# Designing a minibinder for NusB

A tyrosine stands out on the helical surface of NusB, a bacterial transcription antitermination protein. Both of the first two helices of a 68-residue minibinder rest against it.

NusB sequence: MLWRHDFRSATRLAIVQVLYQIEISGQPCGAVIAQFLTHQEGAIGVDEEAYDIDDELFAHIVAKVDQDHGSLDDHIATVLSREWSMDRLGATMRALLRAACYELIARSDVPARVVIKEYVDIARGFHGLEETGFVNAALDRLARALRTQEMTSDRSEKDSEVNAAIGQ

Starting binder: MKKYYSPLGRRFLKFMLKLIIYNKAIALEVYKDLRKNFGKDKPPEVTYEEAKEIAKELLKEIEEEEKR

This is the structural model for those sequences.
């Protein structure tokens, strides 16, 4: 197996990229999704590694996050420390946290720790150590609030075994 | 600019650079976010033309490094 950034990680990165563009540009969500899918190799980035994204999952999550971002922001705000607010986050951080929060709510088929790891890895790719640590802490608190039963389990080995069986 | 981005970080950086180059309406705001996320910047403020030139040079440099 030669891929280090599989299909699922590439899909999550694309979600974050497009959510960022929607917020910064004010363009209609559907237009940005369509533009990205039409030009994902030529318009936004040629990358040197071969990968595909899950086009349907990508489009679905972007659309749902855009539609529900107020509700997602309410969840995120409950786990921010006193010195942080949604407004003080950068747009890249908002896009990342919104996507992750949505997956914790709507993707019960994906273990919470897998969601956290995937979005922390994205944050590590383009934020410093402090911001990455912040993302990890925020997503852990979100997961404990949104998936309380799963996160309080002492069966982490069992969860790891199931995670391996499901894949990503 | 940091030279040792992860593959995911490099993809997002190139994405932001292309937004600066091709989307004038948001270019300066994206450039500001780029300074914040991917490195420090010595110049205080830039015009759109300056941001576009800087983004083009960085994108070229990244693409050349990827071919090594």
């Amino acid at each position: 197996m030669l891929w280090r950034h599989d299909f699922r990680s590439a899909t999550r990165l694309a979600i974050v990229q497009v959510l960022y563009q929607i917020e910064i540009s004010g363009q209609p969500c559907g237009a940005v999704i369509a533009q990205f899918l039409t030009h994902q190799e030529g318009a936004i980035g040629v990358d040197e590694e071969a990968y595909d994204i899950d086009d349907e999952l990508f489009a679905h999550i972007v659309a749902k996050v855009d539609q529900d971002h107020g509700s997602l922001d309410d969840h995120i705000a409950t786990v921010l420390s006193r010195e942080w607010s949604m407004d003080r986050l950068g747009a890249t951080m908002r896009a990342l946290l919104r996507a992750a929060c949505y997956e914790l709510i709507a993707r019960s088929d994906v273990p919470a720790r897998v969601v956290i790891k995937e979005y922390v890895d994205i944050a590590r790719g383009f934020h410093g150590l402090e911001e990455t640590g912040f993302v990890n802490a925020a997503l852990d608190r979100l997961a404990r609030a949104l998936r309380t039963q799963e996160m309080t389990s002492d069966r982490s080995e069992k969860d790891s075994e199931v995670n391996a069986a499901i894949g990503q | 600019m940091k030279k040792y981005y992860s593959p995911l970080g490099r993809r997002f950086l190139k994405f932001m650079l292309k937004l600066i180059i091709y989307n004038k309406a948001i270019a300066l705001e994206v450039y500001k976010d780029l300074r914040k996320n991917f490195g420090k910047d010595k110049p205080p403020e830039v015009t759109y033309e300056e941001a576009k030139e800087i983004a083009k040079e960085l994108l070229k440099e990244i693409e050349e490094e990827e071919k090594r």

Every structure and binding effect described here is computed, not measured. Each round makes substitutions in the template, meaning the best design so far, and they carry forward only if the variant replaces it.

## The first helix and its neighbours

What do p.Leu8Ile, p.Phe12Tyr and p.Met16Lys do together? In the binder, Leu8 touches target Leu13 and Ile122, Phe12 sits among target Leu13, Gln17, Thr92 and Phe126, and Met16 meets that prominent target tyrosine, Tyr20.

Predicted affinity decreases. The contacts persist, and the new tyrosine and lysine both hydrogen-bond to target Thr92. Partly burying a charge may cost more than those bonds repay.

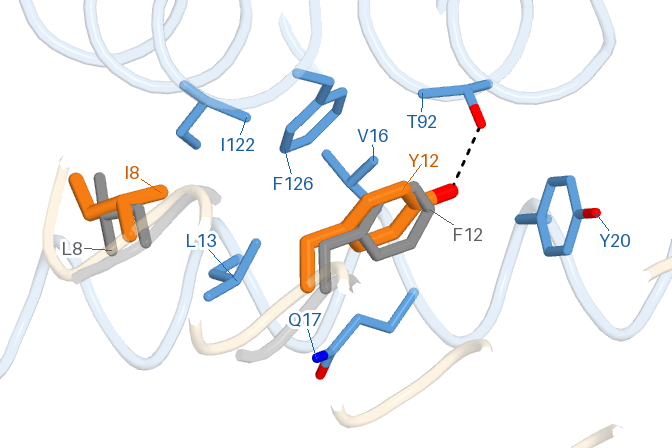
Substitutions p.Phe12Tyr and p.Leu8Ile near target Leu13, Thr92 and Ile122, with old side chains gray, new ones orange and target residues blue. Dashes in these pictures mark polar contacts in a single prediction; the text follows the consensus of the predictions, so the two can differ.

How does the first helix respond to p.Gly9Ser, p.Phe12Glu and p.Lys18Glu? Binder Phe12 lies against target Leu13 and Phe126, while binder Gly9 and Lys18 only graze NusB.

The variant falls far behind in the prediction, with no reliable placement. An acid replacing a ring in largely nonpolar surroundings is a likely cause.

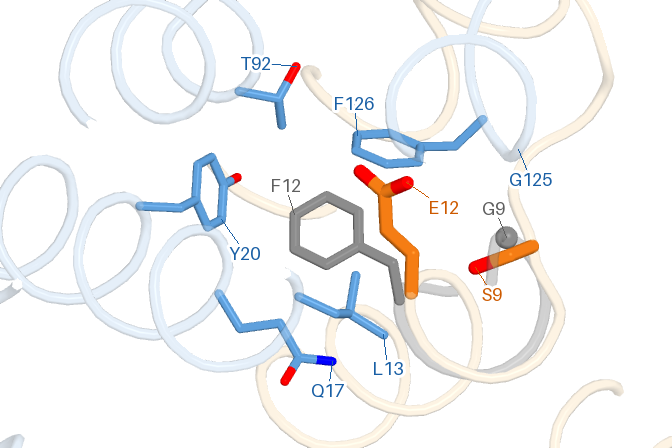
Substitutions p.Phe12Glu and p.Gly9Ser, overlaid on the earlier design's pose, near target Leu13, Gly125 and Phe126.

What follows from p.Phe15Tyr, p.Val30Ile and p.Tyr31Leu? Binder Phe15 rests on target Gln17. In the binder's second helix, Val30 touches target Tyr20 and Tyr31 has no lasting contact.

The set is predicted to impair binding. Binder Tyr15 reaches target Phe36 and Ile44 and hydrogen-bonds to target Gln21, but target Tyr20 loses its contact with binder Leu19 and its hydrogen bond to binder Asp33. Those losses may outweigh the gains.

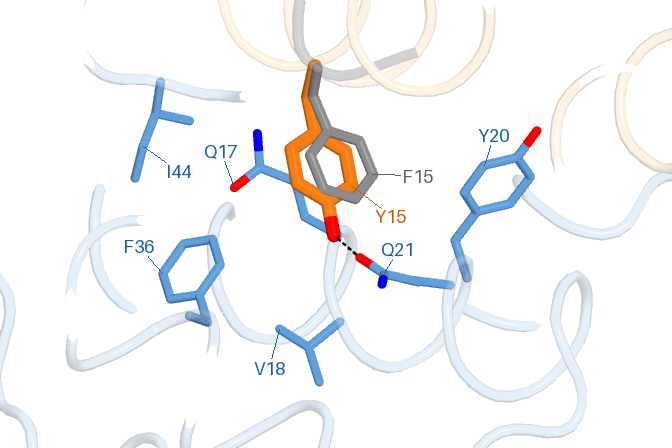
Substitution p.Phe15Tyr near target Gln17, Gln21, Phe36 and Ile44.

What if p.Phe15Tyr comes with p.Arg11Glu and p.Glu66Asn? Binder Phe15 meets target Gln17, binder Arg11 lies along target Leu13 and Tyr51, and Glu66, in the binder's third helix, has no steady partner.

Predicted affinity drops, although binder Glu11 hydrogen-bonds to target Tyr51, and binder Tyr15 to target Gln21 and the Gln17 backbone. These bonds may merely replace bonds to water.

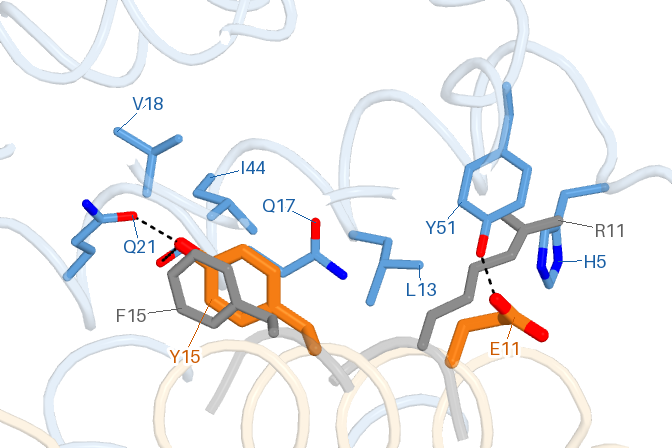
Substitutions p.Arg11Glu and p.Phe15Tyr near target Gln17, Gln21 and Tyr51.

How do p.Arg11Asn, p.Leu19Ile and p.Phe38Leu fare? Binder Arg11 contacts target Leu13 and Tyr51, binder Leu19 target Tyr20 and Gln21, and binder Phe38 target Phe126.

They are predicted to impair binding severely. Binder Leu38 still reaches target Phe126, but the new asparagine and isoleucine only skim NusB, suggesting that length and shape matter there.

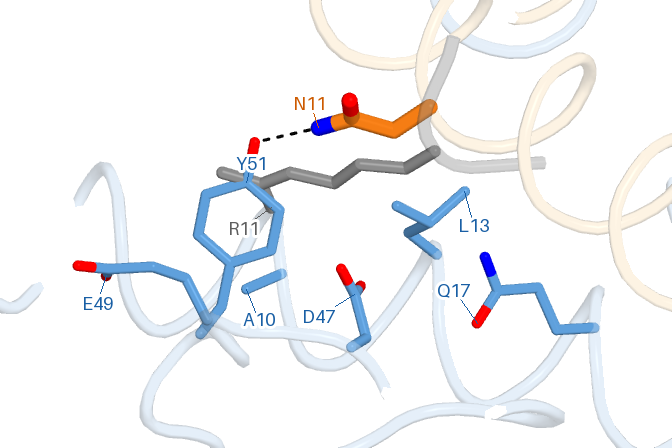
Substitution p.Arg11Asn near target Leu13, Gln17 and Tyr51.

Does p.Arg10Ser matter? Arg10, in the binder's first helix, has no stable target contact.

The variant comes out behind in the prediction. The serine just brushes target Gly125, and the contacts do not explain the loss.

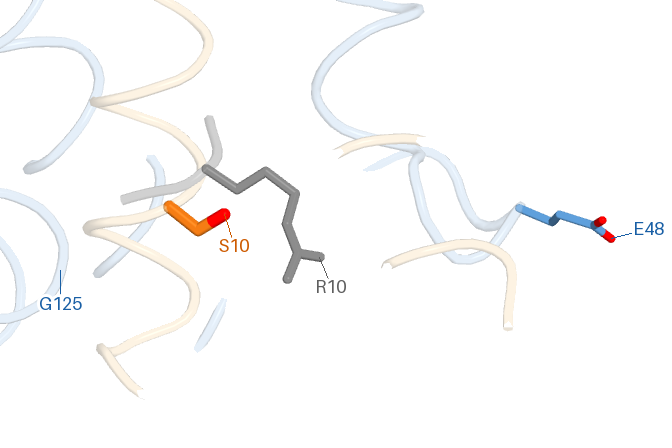
Substitution p.Arg10Ser near target Glu48 and Gly125.

## Around the second helix

What does p.Asn37Leu do? Binder Asn37 hydrogen-bonds to target Thr92.

Predicted affinity increases, and this variant becomes the template. The leucine gives up the bond and settles against target Phe126 and His127, whose rings probably favor a nonpolar neighbour.

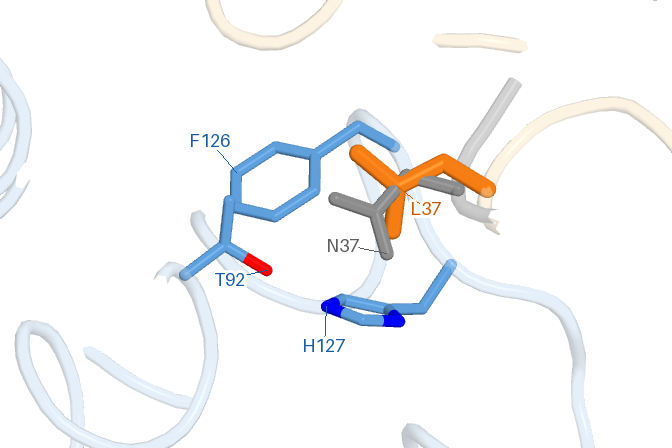
Substitution p.Asn37Leu near target Thr92, Phe126 and His127.

What comes of p.Lys18Leu, p.Asp33Arg and p.Lys40Ser? In this template, binder Lys18 forms a salt bridge with target Asp47, binder Asp33 hydrogen-bonds to target Tyr20, and binder Lys40 sits in a loop without a steady partner.

Predicted affinity decreases sharply, and no dependable complex emerges. Putting a long, positive arginine beside target Tyr20 may be responsible, though removing the salt bridge could contribute.

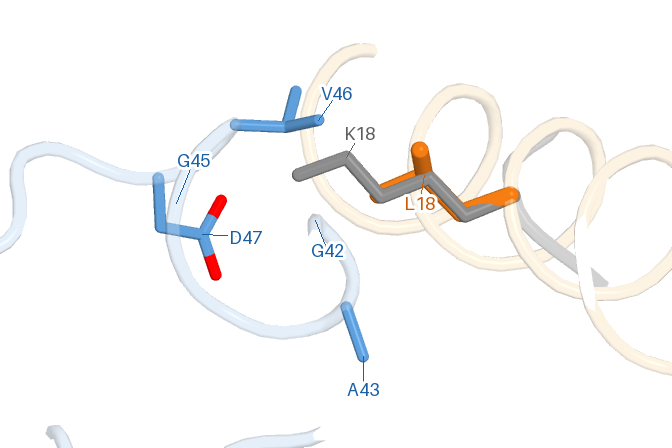
Substitution p.Lys18Leu near target Val46 and Asp47.

And p.Val30Gln alone? Binder Val30 now only lightly touches target Tyr20 and Ile24.

It lands far behind in the prediction, with its position on NusB uncertain. A longer, polar side chain may fit poorly beside this hydrophobic patch.

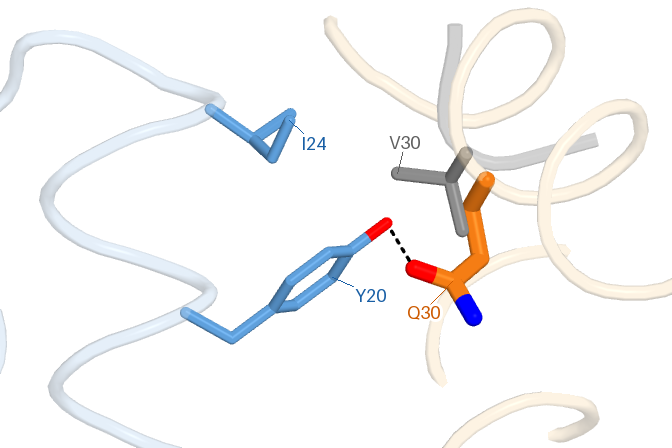
Substitution p.Val30Gln near target Tyr20 and Ile24.

Where do p.Phe15Tyr, p.Asp33Ile and p.Leu37His lead? The original residues touch, respectively, target Gln17, target Tyr20, and target Phe126 and His127.

Predicted affinity falls steeply, leaving no trustworthy arrangement to inspect. Isoleucine cannot keep the side-chain hydrogen bond to target Tyr20, which is one possible cause among several.

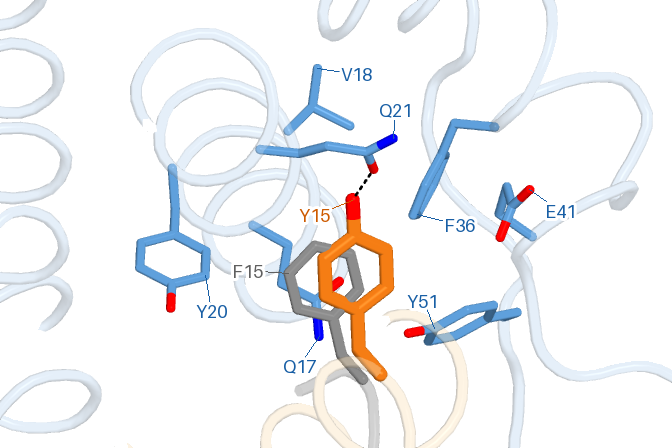
Substitution p.Phe15Tyr near target Gln17, Tyr20 and Gln21.

## The opening loop and the helical face

What is the effect of p.Tyr5Asn? Tyr5, in the binder's opening loop, grazes target Gly125.

Predicted affinity is essentially unchanged, and the template stays. The asparagine makes no lasting contact, so that light touch seems dispensable.

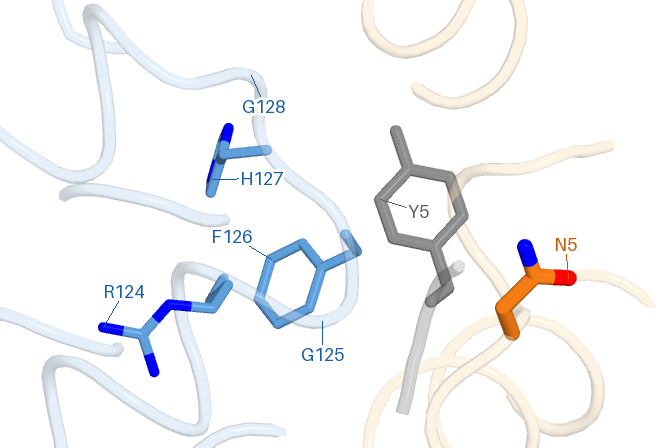
Substitution p.Tyr5Asn near target Gly125 and Phe126.

How about p.Tyr5Arg, p.Leu8Ile and p.Leu19Phe? Binder Tyr5 skims target Gly125, binder Leu8 meets target Ser9, Leu13 and Ile122, and binder Leu19 meets target Tyr20 and Gln21.

The combination is predicted to impair binding greatly. Binder Phe19 reaches further, to target Ile24 and Ile44, while binder Ile8 trades target Ser9 for Asp121 and binder Phe12 loses target Val16. The altered shapes may shift the helix.

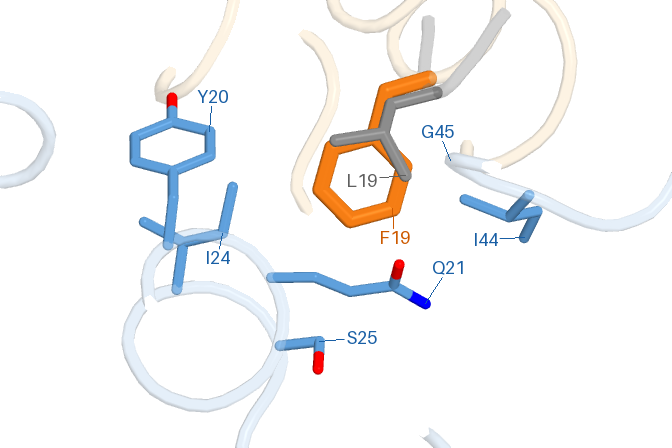
Substitution p.Leu19Phe near target Tyr20, Gln21, Ile24 and Ile44.

What happens with p.Phe12Tyr, p.Lys18Arg and p.Glu29Arg? Binder Phe12 occupies the pocket of target Leu13, Val16, Gln17, Thr92 and Phe126. Binder Lys18 pairs with target Asp47, and binder Glu29 leans on target Ile24.

The variant comes out ahead in the prediction and becomes the template. Binder Tyr12 keeps the pocket contacts and adds a hydrogen bond to target Thr92, while binder Arg18 keeps the salt bridge. Binder Arg29 stays on target Ile24 despite the like charge of nearby target Arg94. The new bond may help, but no substitution is isolated.

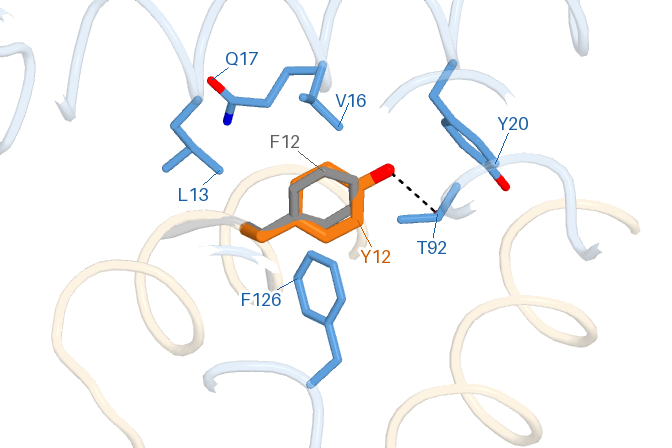
Substitution p.Phe12Tyr near target Leu13, Val16, Thr92 and Phe126.

What do p.Lys2Phe, p.Leu8His and p.Leu34Val bring? Of these binder residues, only Leu8 steadily engages NusB, at target Ser9, Leu13, Asp121 and Ile122.

The prediction is about level, so the template is retained. Histidine keeps the same partners, suggesting that this partly polar site accepts either side chain.

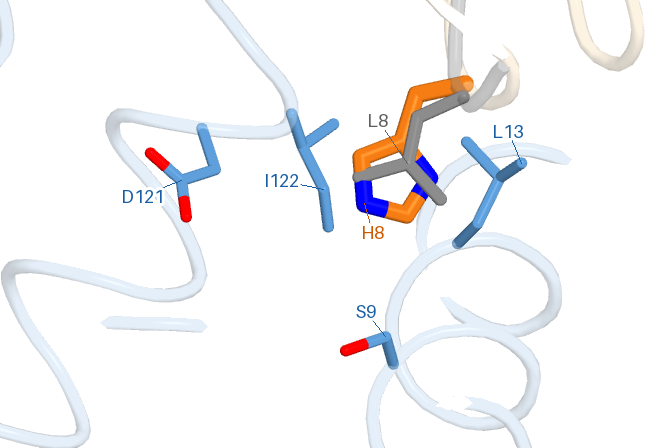
Substitution p.Leu8His near target Ser9, Leu13, Asp121 and Ile122.

What if p.Leu8His and p.Leu34Val come with p.Tyr12Phe instead? The leucines start as before, and binder Tyr12 hydrogen-bonds to target Thr92.

Predicted affinity holds roughly steady, and nothing carries forward. Binder His8 touches just target Asp121 and Ile122, while binder Phe12 stays in the pocket without the bond. The ring therefore seems more important than its hydroxyl.

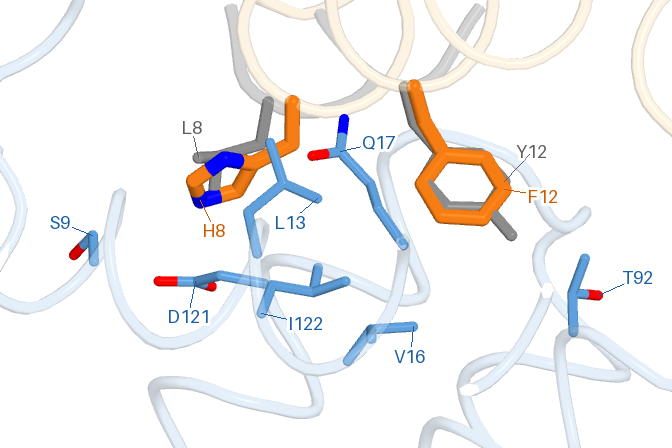
Substitutions p.Tyr12Phe and p.Leu8His near target Thr92, Asp121 and Ile122.

How does p.Leu8His fare alongside p.Arg18Lys and p.Lys42Leu? Binder Leu8 has the partners just described, binder Arg18 pairs with target Asp47, and the binder's loop residue Lys42 has no steady contact.

This set is predicted to improve binding and gives the new template. Binder His8 lies against target Ser9, Asp121 and Ile122, while neither Lys18 nor Leu42 of the binder holds on to NusB. With the salt bridge and some packing gone, the contacts do not explain the gain.

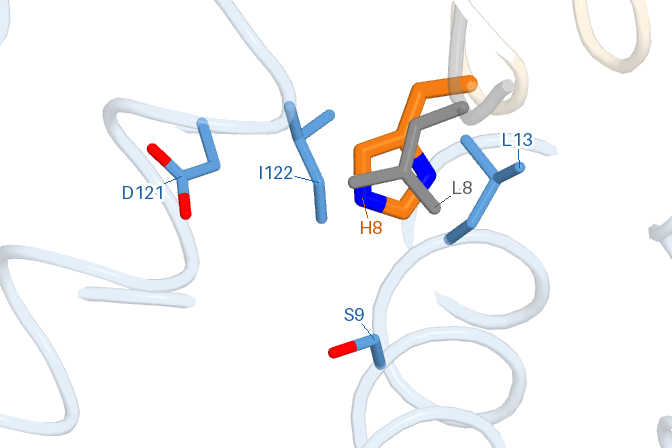
Substitution p.Leu8His beside target Ser9, Asp121 and Ile122.

## Around target Phe126

What does p.Phe38His change? Phe38, in the binder's second helix, rests against target Phe126.

Predicted affinity decreases. Histidine only brushes target Gly125 and Phe126, binder Met16 loses target Tyr20, and binder Leu37 loses target Thr92. A smaller, more polar ring probably supports this edge less well.

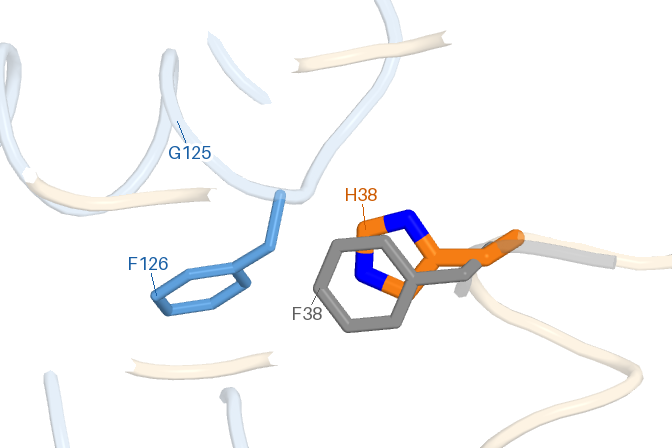
Substitution p.Phe38His near target Gly125 and Phe126.

What results from p.Ser6Asp, p.Tyr12Asp and p.Phe15Tyr? Binder Ser6 grazes target Gly125, binder Tyr12 fills the pocket beside target Phe126, and binder Phe15 touches target Gln17 and Tyr20.

The variant trails far behind in the prediction and cannot be placed with confidence. An acid in the ring's pocket is again a likely cause.

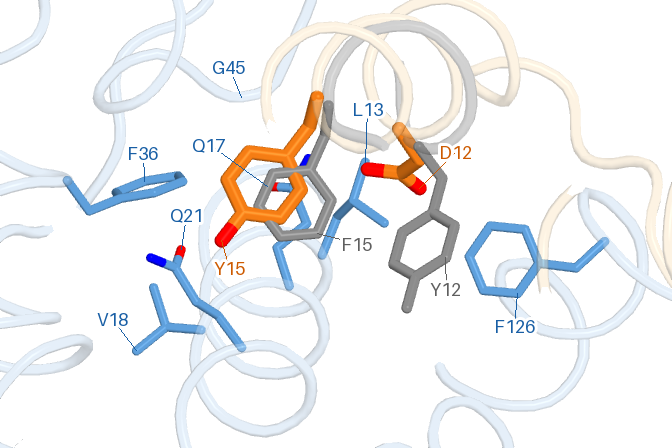
Substitutions p.Tyr12Asp and p.Phe15Tyr, overlaid on the earlier design's pose, near target Leu13, Gln17 and Phe126.

What does p.Phe38Leu do by itself? It replaces the binder ring that meets target Phe126.

Predicted affinity decreases greatly. The leucine finds no steady partner, and binder Met16 and Leu37 lose the same contacts as with histidine. Hydrophobicity alone appears insufficient without phenylalanine's reach and flat face.

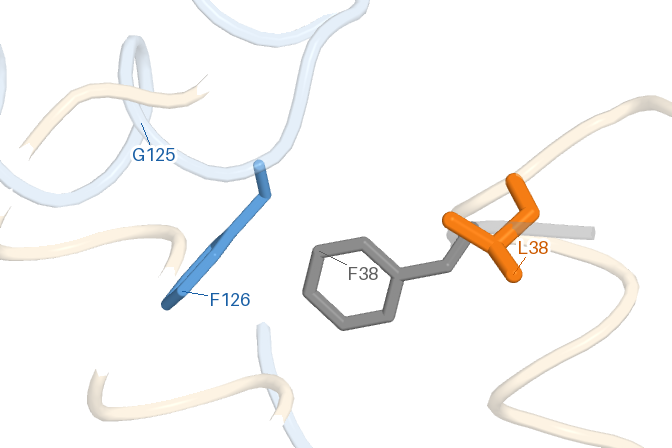
Substitution p.Phe38Leu near target Gly125 and Phe126.

## The whole interface

The best design comes from round 16 and carries p.Leu8His, p.Phe12Tyr, p.Glu29Arg, p.Asn37Leu and p.Lys42Leu. It comes out far ahead of the start in the prediction, with a confidently modelled interface.

Final binder: MKKYYSPHGRRYLKFMLKLIIYNKAIALRVYKDLRKLFGKDLPPEVTYEEAKEIAKELLKEIEEEEKR

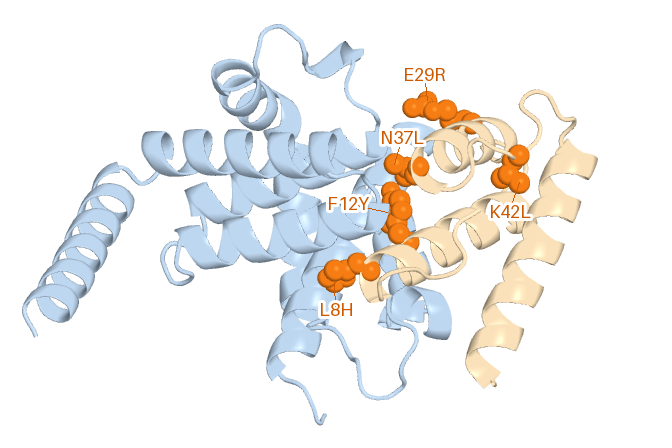
The final complex, with NusB pale blue, the binder pale orange and side chains that differ from the start as orange spheres.

The predictions favor phenylalanine or tyrosine at binder position 12, between target Leu13, Gln17, Thr92 and Phe126. Single substitutions support binder Leu37 and Phe38 near target Phe126 and His127, valine over glutamine at binder position 30 and, for unclear reasons, keeping binder Arg10. Binder position 8 accepts leucine or histidine.

Combined substitutions suggest, less firmly, surrounding target Tyr20 with the binder's nonpolar Phe15, Met16 and Leu19 and its hydrogen-bonding Asp33, and keeping binder Arg11 along target Leu13 and Tyr51. The predictions disfavor variants with an acid at binder position 12, tyrosine at 15 or isoleucine at 8, though none of these is tested alone. Overall, they reward well-fitted nonpolar side chains more consistently than extra hydrogen bonds.